Engineer: The site on this target, a tautomerase cis-CaaD-like domain-containing protein, features a loop asparagine that several binder side chains meet. The binder is a nanobody, and both chains are numbered sequentially.

Target: MSQSTVCITLYIFRGNPDFYFARHVLAYFTSPEDPGFHETVHAQHEDEGDPWKVDRIHRRVDWALSATYLSHVNVGAVKVWKGREMEPVNVVAATPVEGREKMSDWNCQTFILEGLQALVSEGIRRWSGMTLLKGS

Starting nanobody: QVQLQESGGGLVQPGGSLRLSCAASGSISKFHSMGWYRQTPGNQRELVATIFSNGKAPYADSLKGRFTISRENAENTVYLQMNSLKPEDTAIYYCKYPKGPGIDDDDEYWGQGTQVTVSS

This is the structural model for those sequences.
């Protein structure tokens, strides 16, 4: 039985004008054991008051080359059985967005935070029922 | 396409007041903020005030208490109330409507500018 590592990197983009509350954030998933695995998840909407939607990109993107790129941070990794690399991506992508346009303090940043919180909770349940390897 | 129409500029005495307006029309989408910048010859445009979709309205520090940005019910028109005007406020004032934060998109829309002149 073999495992894959799913690495999670948050990319942060400047607001216009750039204030911390106006910045955009997305999650980027990769796996060193599967060089073809590249997944992006974030929440977007067209205008204030418009419904939020989850946006997913299933290809390699160099987000550091974006015109509005500000920074990125590696927030960790999860270990999954080989072939299950999409599971942590799906956990984050399942973060509820319906009706959130009516909440003044909810945005793409809170989507990511809620998604990562769900990933930790699901990781304890799911990866407790899987063989987890210690270390890197 | 988004079109921005500024109005309200002109000549005013020191200590006077002006109210600038900016109406956005066209393919209005991806609203993130709307705001005012100003420019003097030989310099880059500088932020005066902006209002974000969440209602936050940061101002340049030097303008606190004299300028107020507001957004009327329609969301696509913003106003800049300028009080206690000084000669150093003389500039071309531009309205800005960003396209919104896109993955590779830092495009933005600017008005043609409205001249504000403060002189005795």
């Amino acid at each position: 039985m073999s495992q894959s590592t799913v690495c999670i990197t948050l990319y942060i983009f400047r607001g216009n004008p750039d204030f911390y509350f106006a910045r955009h954030v997305l999650a980027y998933f990769t796996s060193p054991e599967d060089p073809g695995f590249h997944e992006t998840v974030h929440a977007q909407h067209e205008d204030e008051g418009d419904p939020w939607k989850v946006d997913r990109i299933h290809r390699r993107v160099d987000w550091a080359l974006s015109a509005t790129y500000l920074s990125h941070v590696n927030v960790g990794a999860v270990k999954v059985w080989k072939g299950r690399e999409m599971e942590p991506v799906n956990v984050v992508a399942a973060t509820p967005v319906e009706g959130r346009e009516k909440m003044s303090d909810w945005n793409c940043q809170t989507f990511i935070l809620e998604g990562l919180q769900a990933l930790v909770s699901e990781g304890i349940r799911r990866w407790s029922g899987m063989t987890l390897l210690k270390g890197s | 396409q988004v079109q921005l129409q500024e109005s309200g500029g002109g000549l005013v005495q020191p200590g006077g007041s002006l109210r600038l307006s900016c109406a956005a029309s066209g393919s209005i989408s991806k609203f993130h903020s709307m705001g005012w910048y100003r420019q003097t010859p030989g310099n880059q445009r500088e932020l005066v005030a902006t209002i974000f979709s969440n209602g936050k309205a940061p101002y340049a520090d030097s303008l606190k208490g004299r300028f107020t940005i507001s957004r009327e019910n329609a969301e696509n028109t913003v106003y800049l109330q300028m009080n206690s005007l000084k000669p150093e406020d003389t500039a071309i004032y531009y309205c800005k409507y960003p396209k919104g934060p896109g993955i590779d998109d830092d495009d933005e829309y600017w008005g043609q500018g409205t001249q504000v002149t403060v002189s005795s």

Analyst: That asparagine is N16. Nearby on the target lie a nonpolar patch, P17, F19 and F21, and an acidic stretch, E46 to E48. All structures and binding changes here are computed, not measured.

Engineer: Is binding preserved, improved or reduced by N54G in CDR2?

Analyst: Improved, in the prediction. The asparagine only grazes target F21, E48 and S104, and glycine just brushes E48. Binder F31 loses a backbone hydrogen bond to D47, so contacts don't explain the gain; glycine may ease the turn. G54 is carried forward.

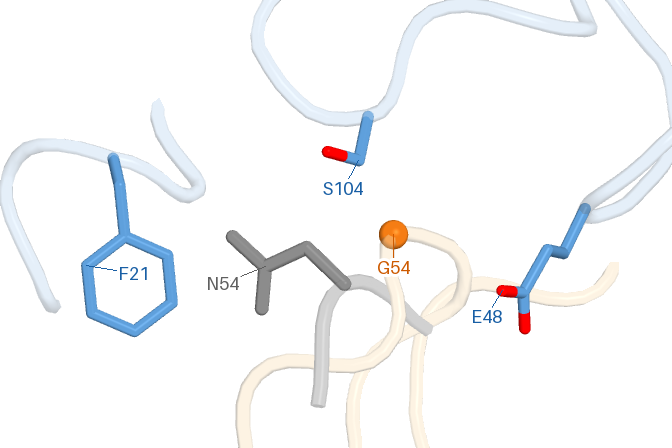
N54G near target F21, E48 and S104, with the old side chain gray, the new one orange and target residues blue. The close-ups each come from a single predicted structure, whose polar contacts are dashed; the text counts only contacts that most of the models share.

Engineer: What verdict would you give K30T/K56M?

Analyst: Strongly unfavourable; the variant has no reliable predicted placement. In CDR1, K30 had hydrogen-bonded to target Q44 and rested against E46, while K56 in CDR2 lay on F21. Short, neutral threonine may suit the acidic stretch poorly, but the swaps aren't separated.

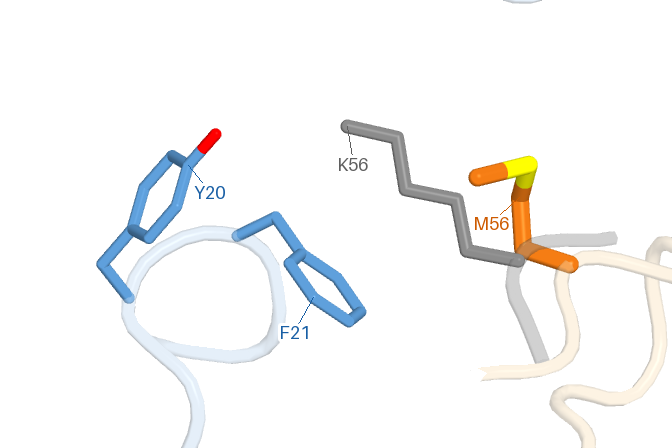
K56M near target Y20 and F21, laid onto the earlier design's pose.

Engineer: Is P98V in CDR3 worth synthesizing for tighter binding?

Analyst: Yes, the predicted gain is large. Valine sits against target N16 as proline did, but its neighbours shift. Binder D106 gains a hydrogen bond to N16, L47 meets P17, and I103 meets L26 while losing a backbone bond to T68. Removing proline's constraint may let the loop settle. V98 stays.

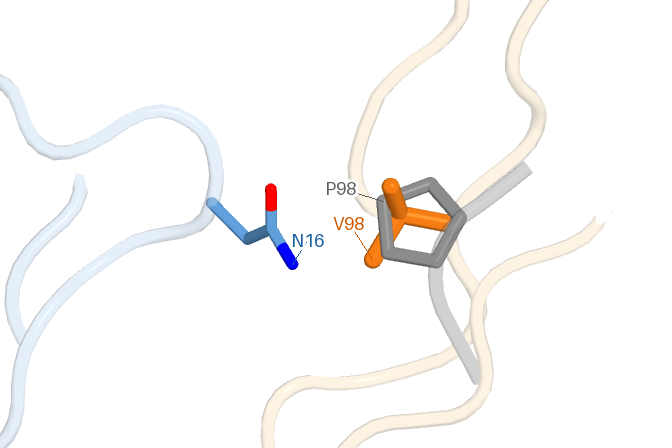
P98V beside target N16.

Engineer: How does F31L in CDR1 rank against the best design so far?

Analyst: Level, as modelled. F31 hydrogen-bonds to target D47 through its backbone, whereas leucine only skims that residue. Neither that bond nor the ring seems essential. F31 remains.

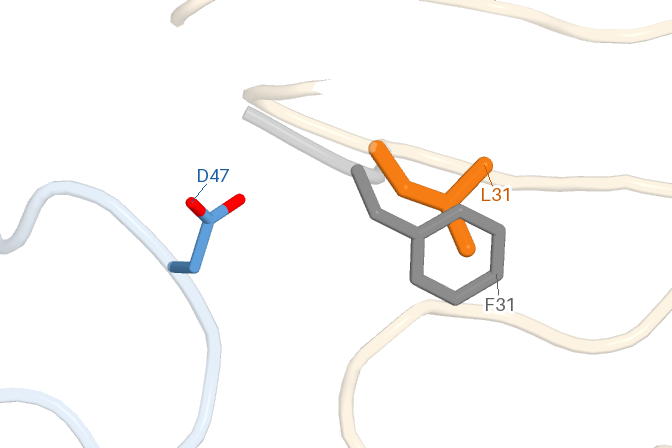
F31L beside target D47.

Engineer: Does S53A/V98D strengthen the hold?

Analyst: No, predicted binding gets much weaker. In CDR2, alanine sits closer against target E48 than serine did. D98 adds a hydrogen bond to N16, but binder F52 loses touch with N16. Burying a charge may cost more than the bond repays, though either swap could be responsible.

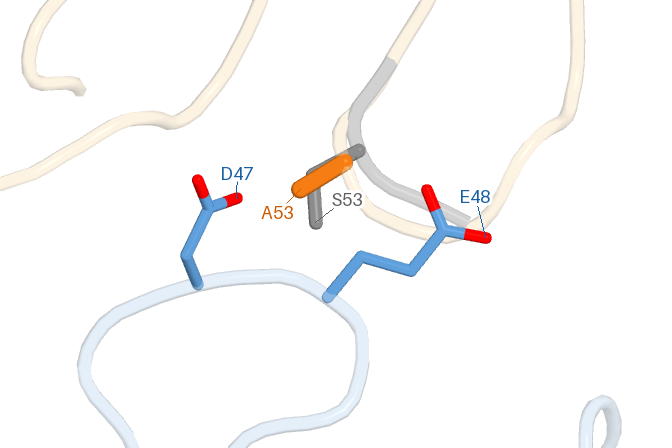
S53A near target D47 and E48.

Engineer: G100R/D106L, both in CDR3: good idea or bad?

Analyst: Good idea; predicted affinity rises. G100 had no lasting contact, while arginine hydrogen-bonds to the backbone of target R14. Leucine gives up aspartate's salt bridge to R14 and bond to N16, instead covering R14, G15, N16 and T68. Binder I103 moves its backbone bond from S66 to T68 and leaves L26, while D104 bonds to S66. Close nonpolar fit may outweigh an exposed salt bridge, but the credit is shared. Both swaps are kept.

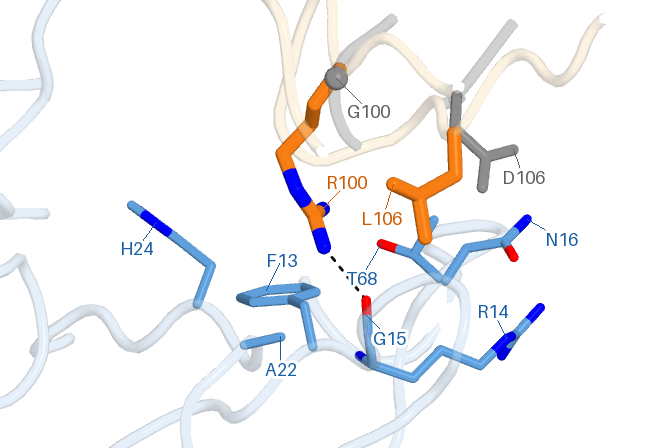
D106L and G100R with target R14, G15, N16 and T68 among the residues drawn.

Engineer: What happens to binding with K30R/K56I/D104V?

Analyst: It is predicted to improve. R30 keeps lysine's salt bridge to target E46 and backbone bond to D47, and adds hydrogen bonds to Q44 and the H45 backbone, as its forked tip allows. I56 lies on F21 as lysine did. In CDR3, V104 trades aspartate's bond to S66 for nonpolar contact with F13 and W63 and a backbone bond to T68. Binder R100 loses its R14 bond, and I103 leaves F13 and H24. All three swaps go forward, their contributions unresolved.

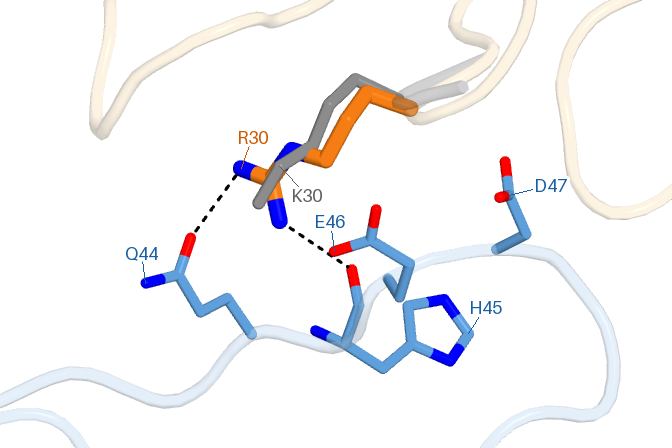
K30R beside target Q44, H45, E46 and D47.

Engineer: Your verdict on T50P in CDR2?

Analyst: Unfavourable; computed binding goes down. Threonine touches target P17 and proline reaches F19 too, but binder F52 loses contact with N16. Proline lacks a backbone NH and may distort the strand supporting F52.

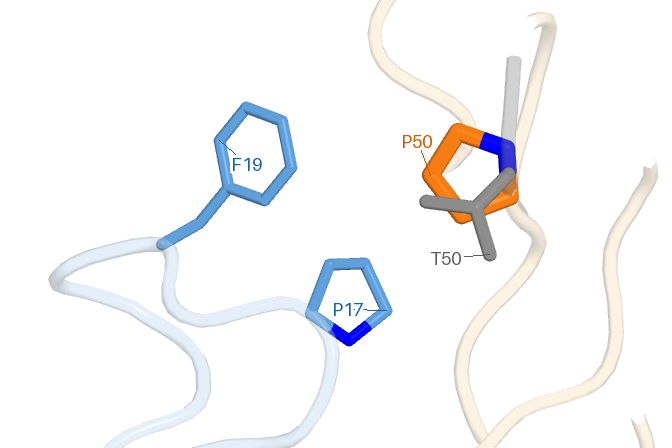
T50P beside target P17 and F19.

Engineer: Would R30N/S33Y/F52L be worth making?

Analyst: No, it probably binds far worse, and no dependable complex emerges. The swaps remove R30's charge beside target E46, S33's hydrogen bond from CDR1 to the N16 backbone, and F52's ring, which spans N16, P17, F19, F21 and A22. This variant alone can't apportion the loss.

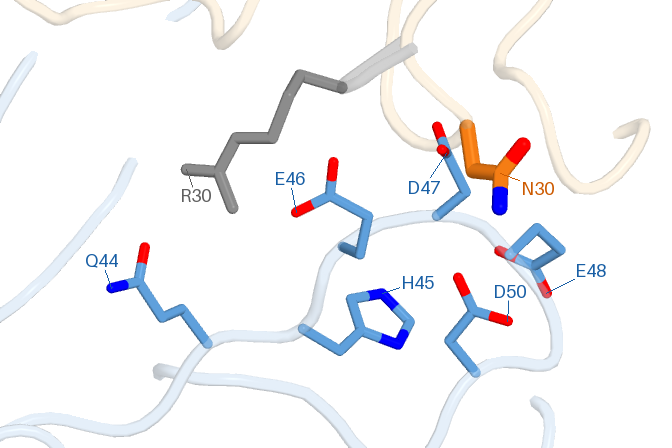
R30N near target Q44 to E48 and D50, laid onto the earlier design's pose.

Engineer: Where does I56L rank?

Analyst: Level with the best design so far, by prediction. Both side chains rest on target F21, whose ring seems indifferent to where they branch. I56 stays.

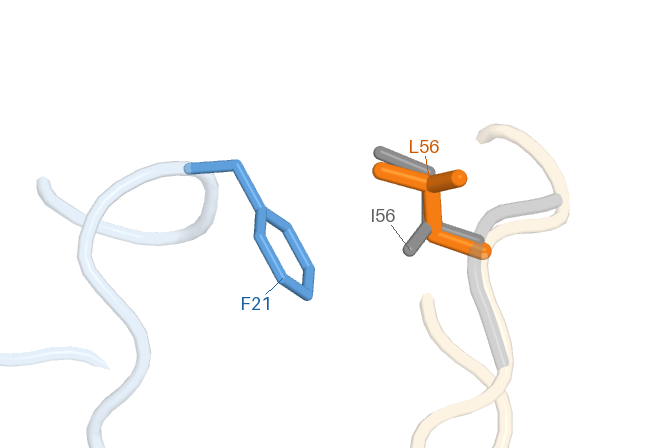
I56L beside target F21.

Engineer: Does R100S/G102D/E108W, all in CDR3, tighten the grip?

Analyst: No, modelled binding weakens. R100 had only brushed target A22 and H24, and G102 had brushed Q44; their replacements make no lasting contact. Tryptophan loses E108's hydrogen bond to N16, and binder R30 loses its backbone bond to D47. The missing N16 bond is a plausible cause, though not an isolated one.

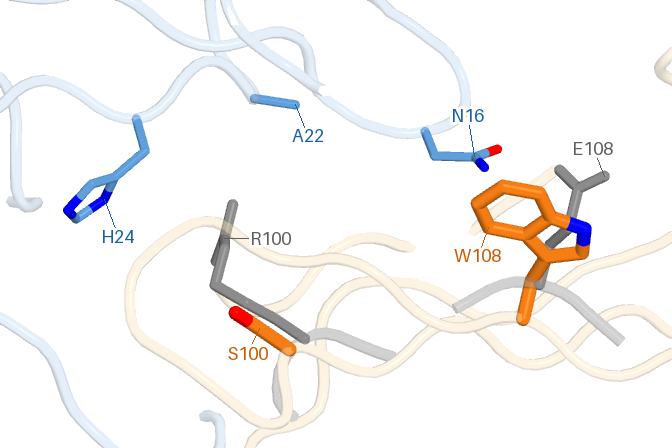
E108W and R100S near target N16, A22 and H24.

Engineer: Is S29R in CDR1 a good idea or a bad one?

Analyst: Neither, really; predicted binding holds steady. Serine grazes target E46 and D47, while arginine leans on E46 without a salt bridge. Binder R100 gains bonds to the H45 and E46 backbones, with no evident benefit. S29 remains.

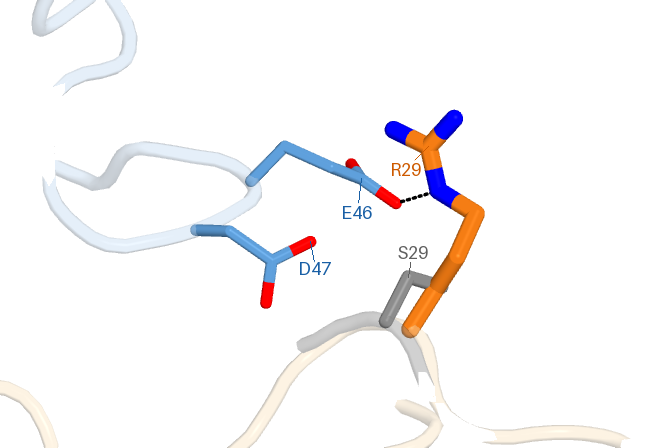
S29R near target E46 and D47.

Engineer: Does S33Y alone preserve, improve or reduce binding?

Analyst: It sharply reduces predicted binding, leaving no trustworthy pose. Serine's small hydroxyl reaches the backbone of target N16, where a tyrosine ring probably cannot fit. This swap could by itself account for the R30N/S33Y/F52L result, so the other two remain unjudged.

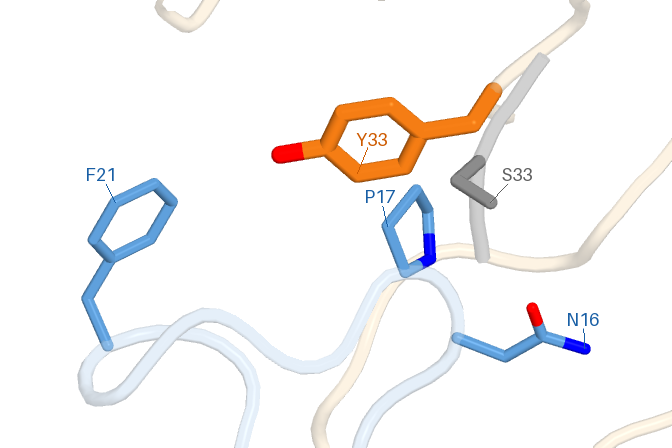
S33Y near target N16, P17 and F21.

Engineer: How do you judge S33A/V98S/L106I?

Analyst: Very unfavourable; computed binding falls steeply. Alanine loses S33's bond to the target N16 backbone, although S98 makes one in place of valine's nonpolar contact. I106 keeps T68 but not leucine's reach to G15 and N16. Binder H32 and F52 also lose their N16 contacts, and R30 its Q44 bond. I103 gains contacts with F13, S66 and T68, but these apparently can't offset the looser fit around N16. No single swap can be blamed.

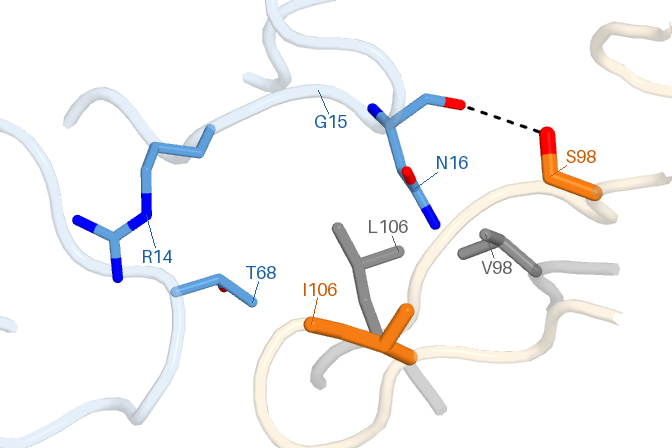
L106I and V98S near target R14, G15, N16 and T68.

Engineer: Is E108Y worth synthesizing?

Analyst: No, it is expected to bind far worse. Glutamate accepts a hydrogen bond from target N16, which tyrosine scarcely reaches, and binder R30 loses its Q44 bond too. Together with the tryptophan variant, this suggests an aromatic ring cannot replace the carboxylate.

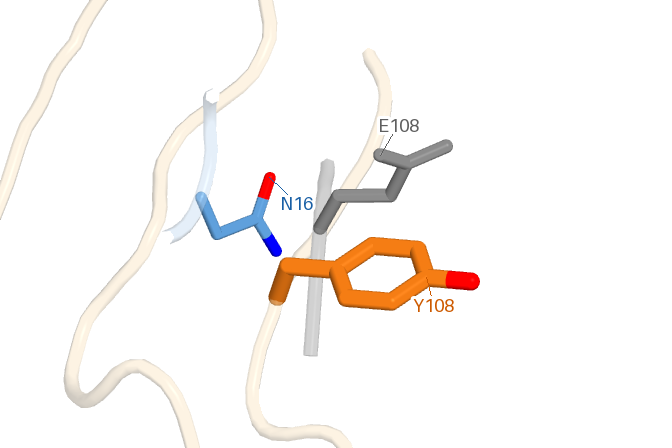
E108Y beside target N16.

Engineer: How would you rank I56K?

Analyst: Level, in the prediction. Lysine's carbon chain lies on target F21 as isoleucine does, and binder R100 gains bonds to the H45 and E46 backbones. Since this reversal costs little, the K30R/K56I/D104V gain probably comes from the other swaps. I56 stays.

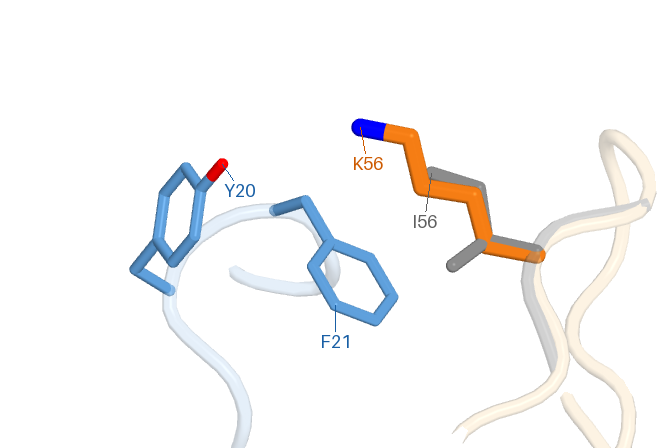
I56K near target Y20 and F21.

Engineer: Does I56R strengthen binding?

Analyst: No, modelled binding stays roughly where it was. Arginine keeps the contact with target F21 and adds a hydrogen bond to Y20, perhaps too exposed to water to matter.

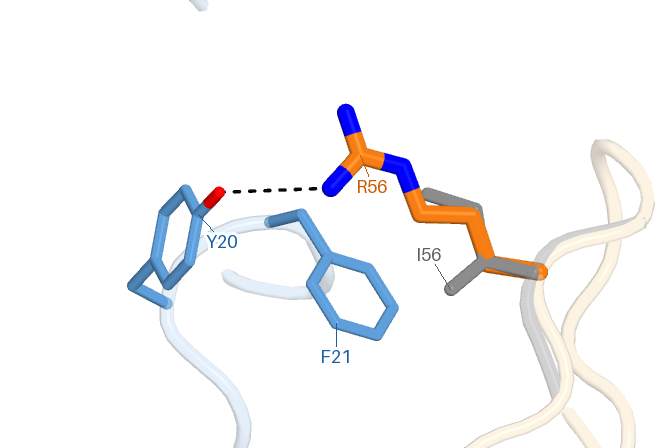
I56R near target Y20 and F21.

Engineer: Which design is best overall?

Analyst: The one carrying K30R/N54G/K56I/P98V/G100R/D104V/D106L. It is predicted to bind far better than the start, with a confidently modelled interface.

Final nanobody: QVQLQESGGGLVQPGGSLRLSCAASGSISRFHSMGWYRQTPGNQRELVATIFSGGIAPYADSLKGRFTISRENAENTVYLQMNSLKPEDTAIYYCKYVKRPGIVDLDEYWGQGTQVTVSS

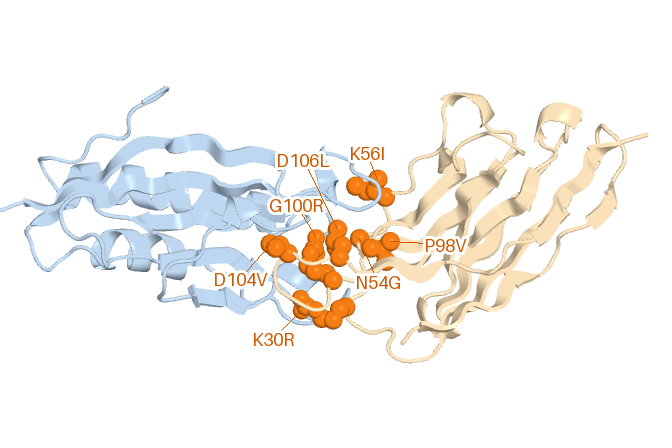
The final complex, target pale blue and binder pale orange, with side chains that differ from the start as orange spheres.

Engineer: So what does this target want from a binder?

Analyst: Above all, the predictions favor a close fit around target N16. Binder H32, S33, K96 and E108 hydrogen-bond to it, while V98 and L106 enclose it. The clearest preferences are for small serine at 33, valine over proline at 98, and glutamate at 108.

On the nonpolar side, binder L47, T50, F52 and P58 cover the target's P17, F19 and F21 patch, while I103 and V104 gather at W63. The favored design has nonpolar residues replacing the aspartates at 104 and 106, and arginine at 30 facing Q44 to D47, though those swaps came in groups. Glycine is favored at 54, and position 56 tolerates isoleucine, leucine, lysine or arginine.

The predictions argue against aromatic bulk at 33 or 108 and proline at 50, and less certainly against polar residues at 98 or short, neutral ones at 30. Extra hydrogen bonds at the rim bring no predicted gain by themselves.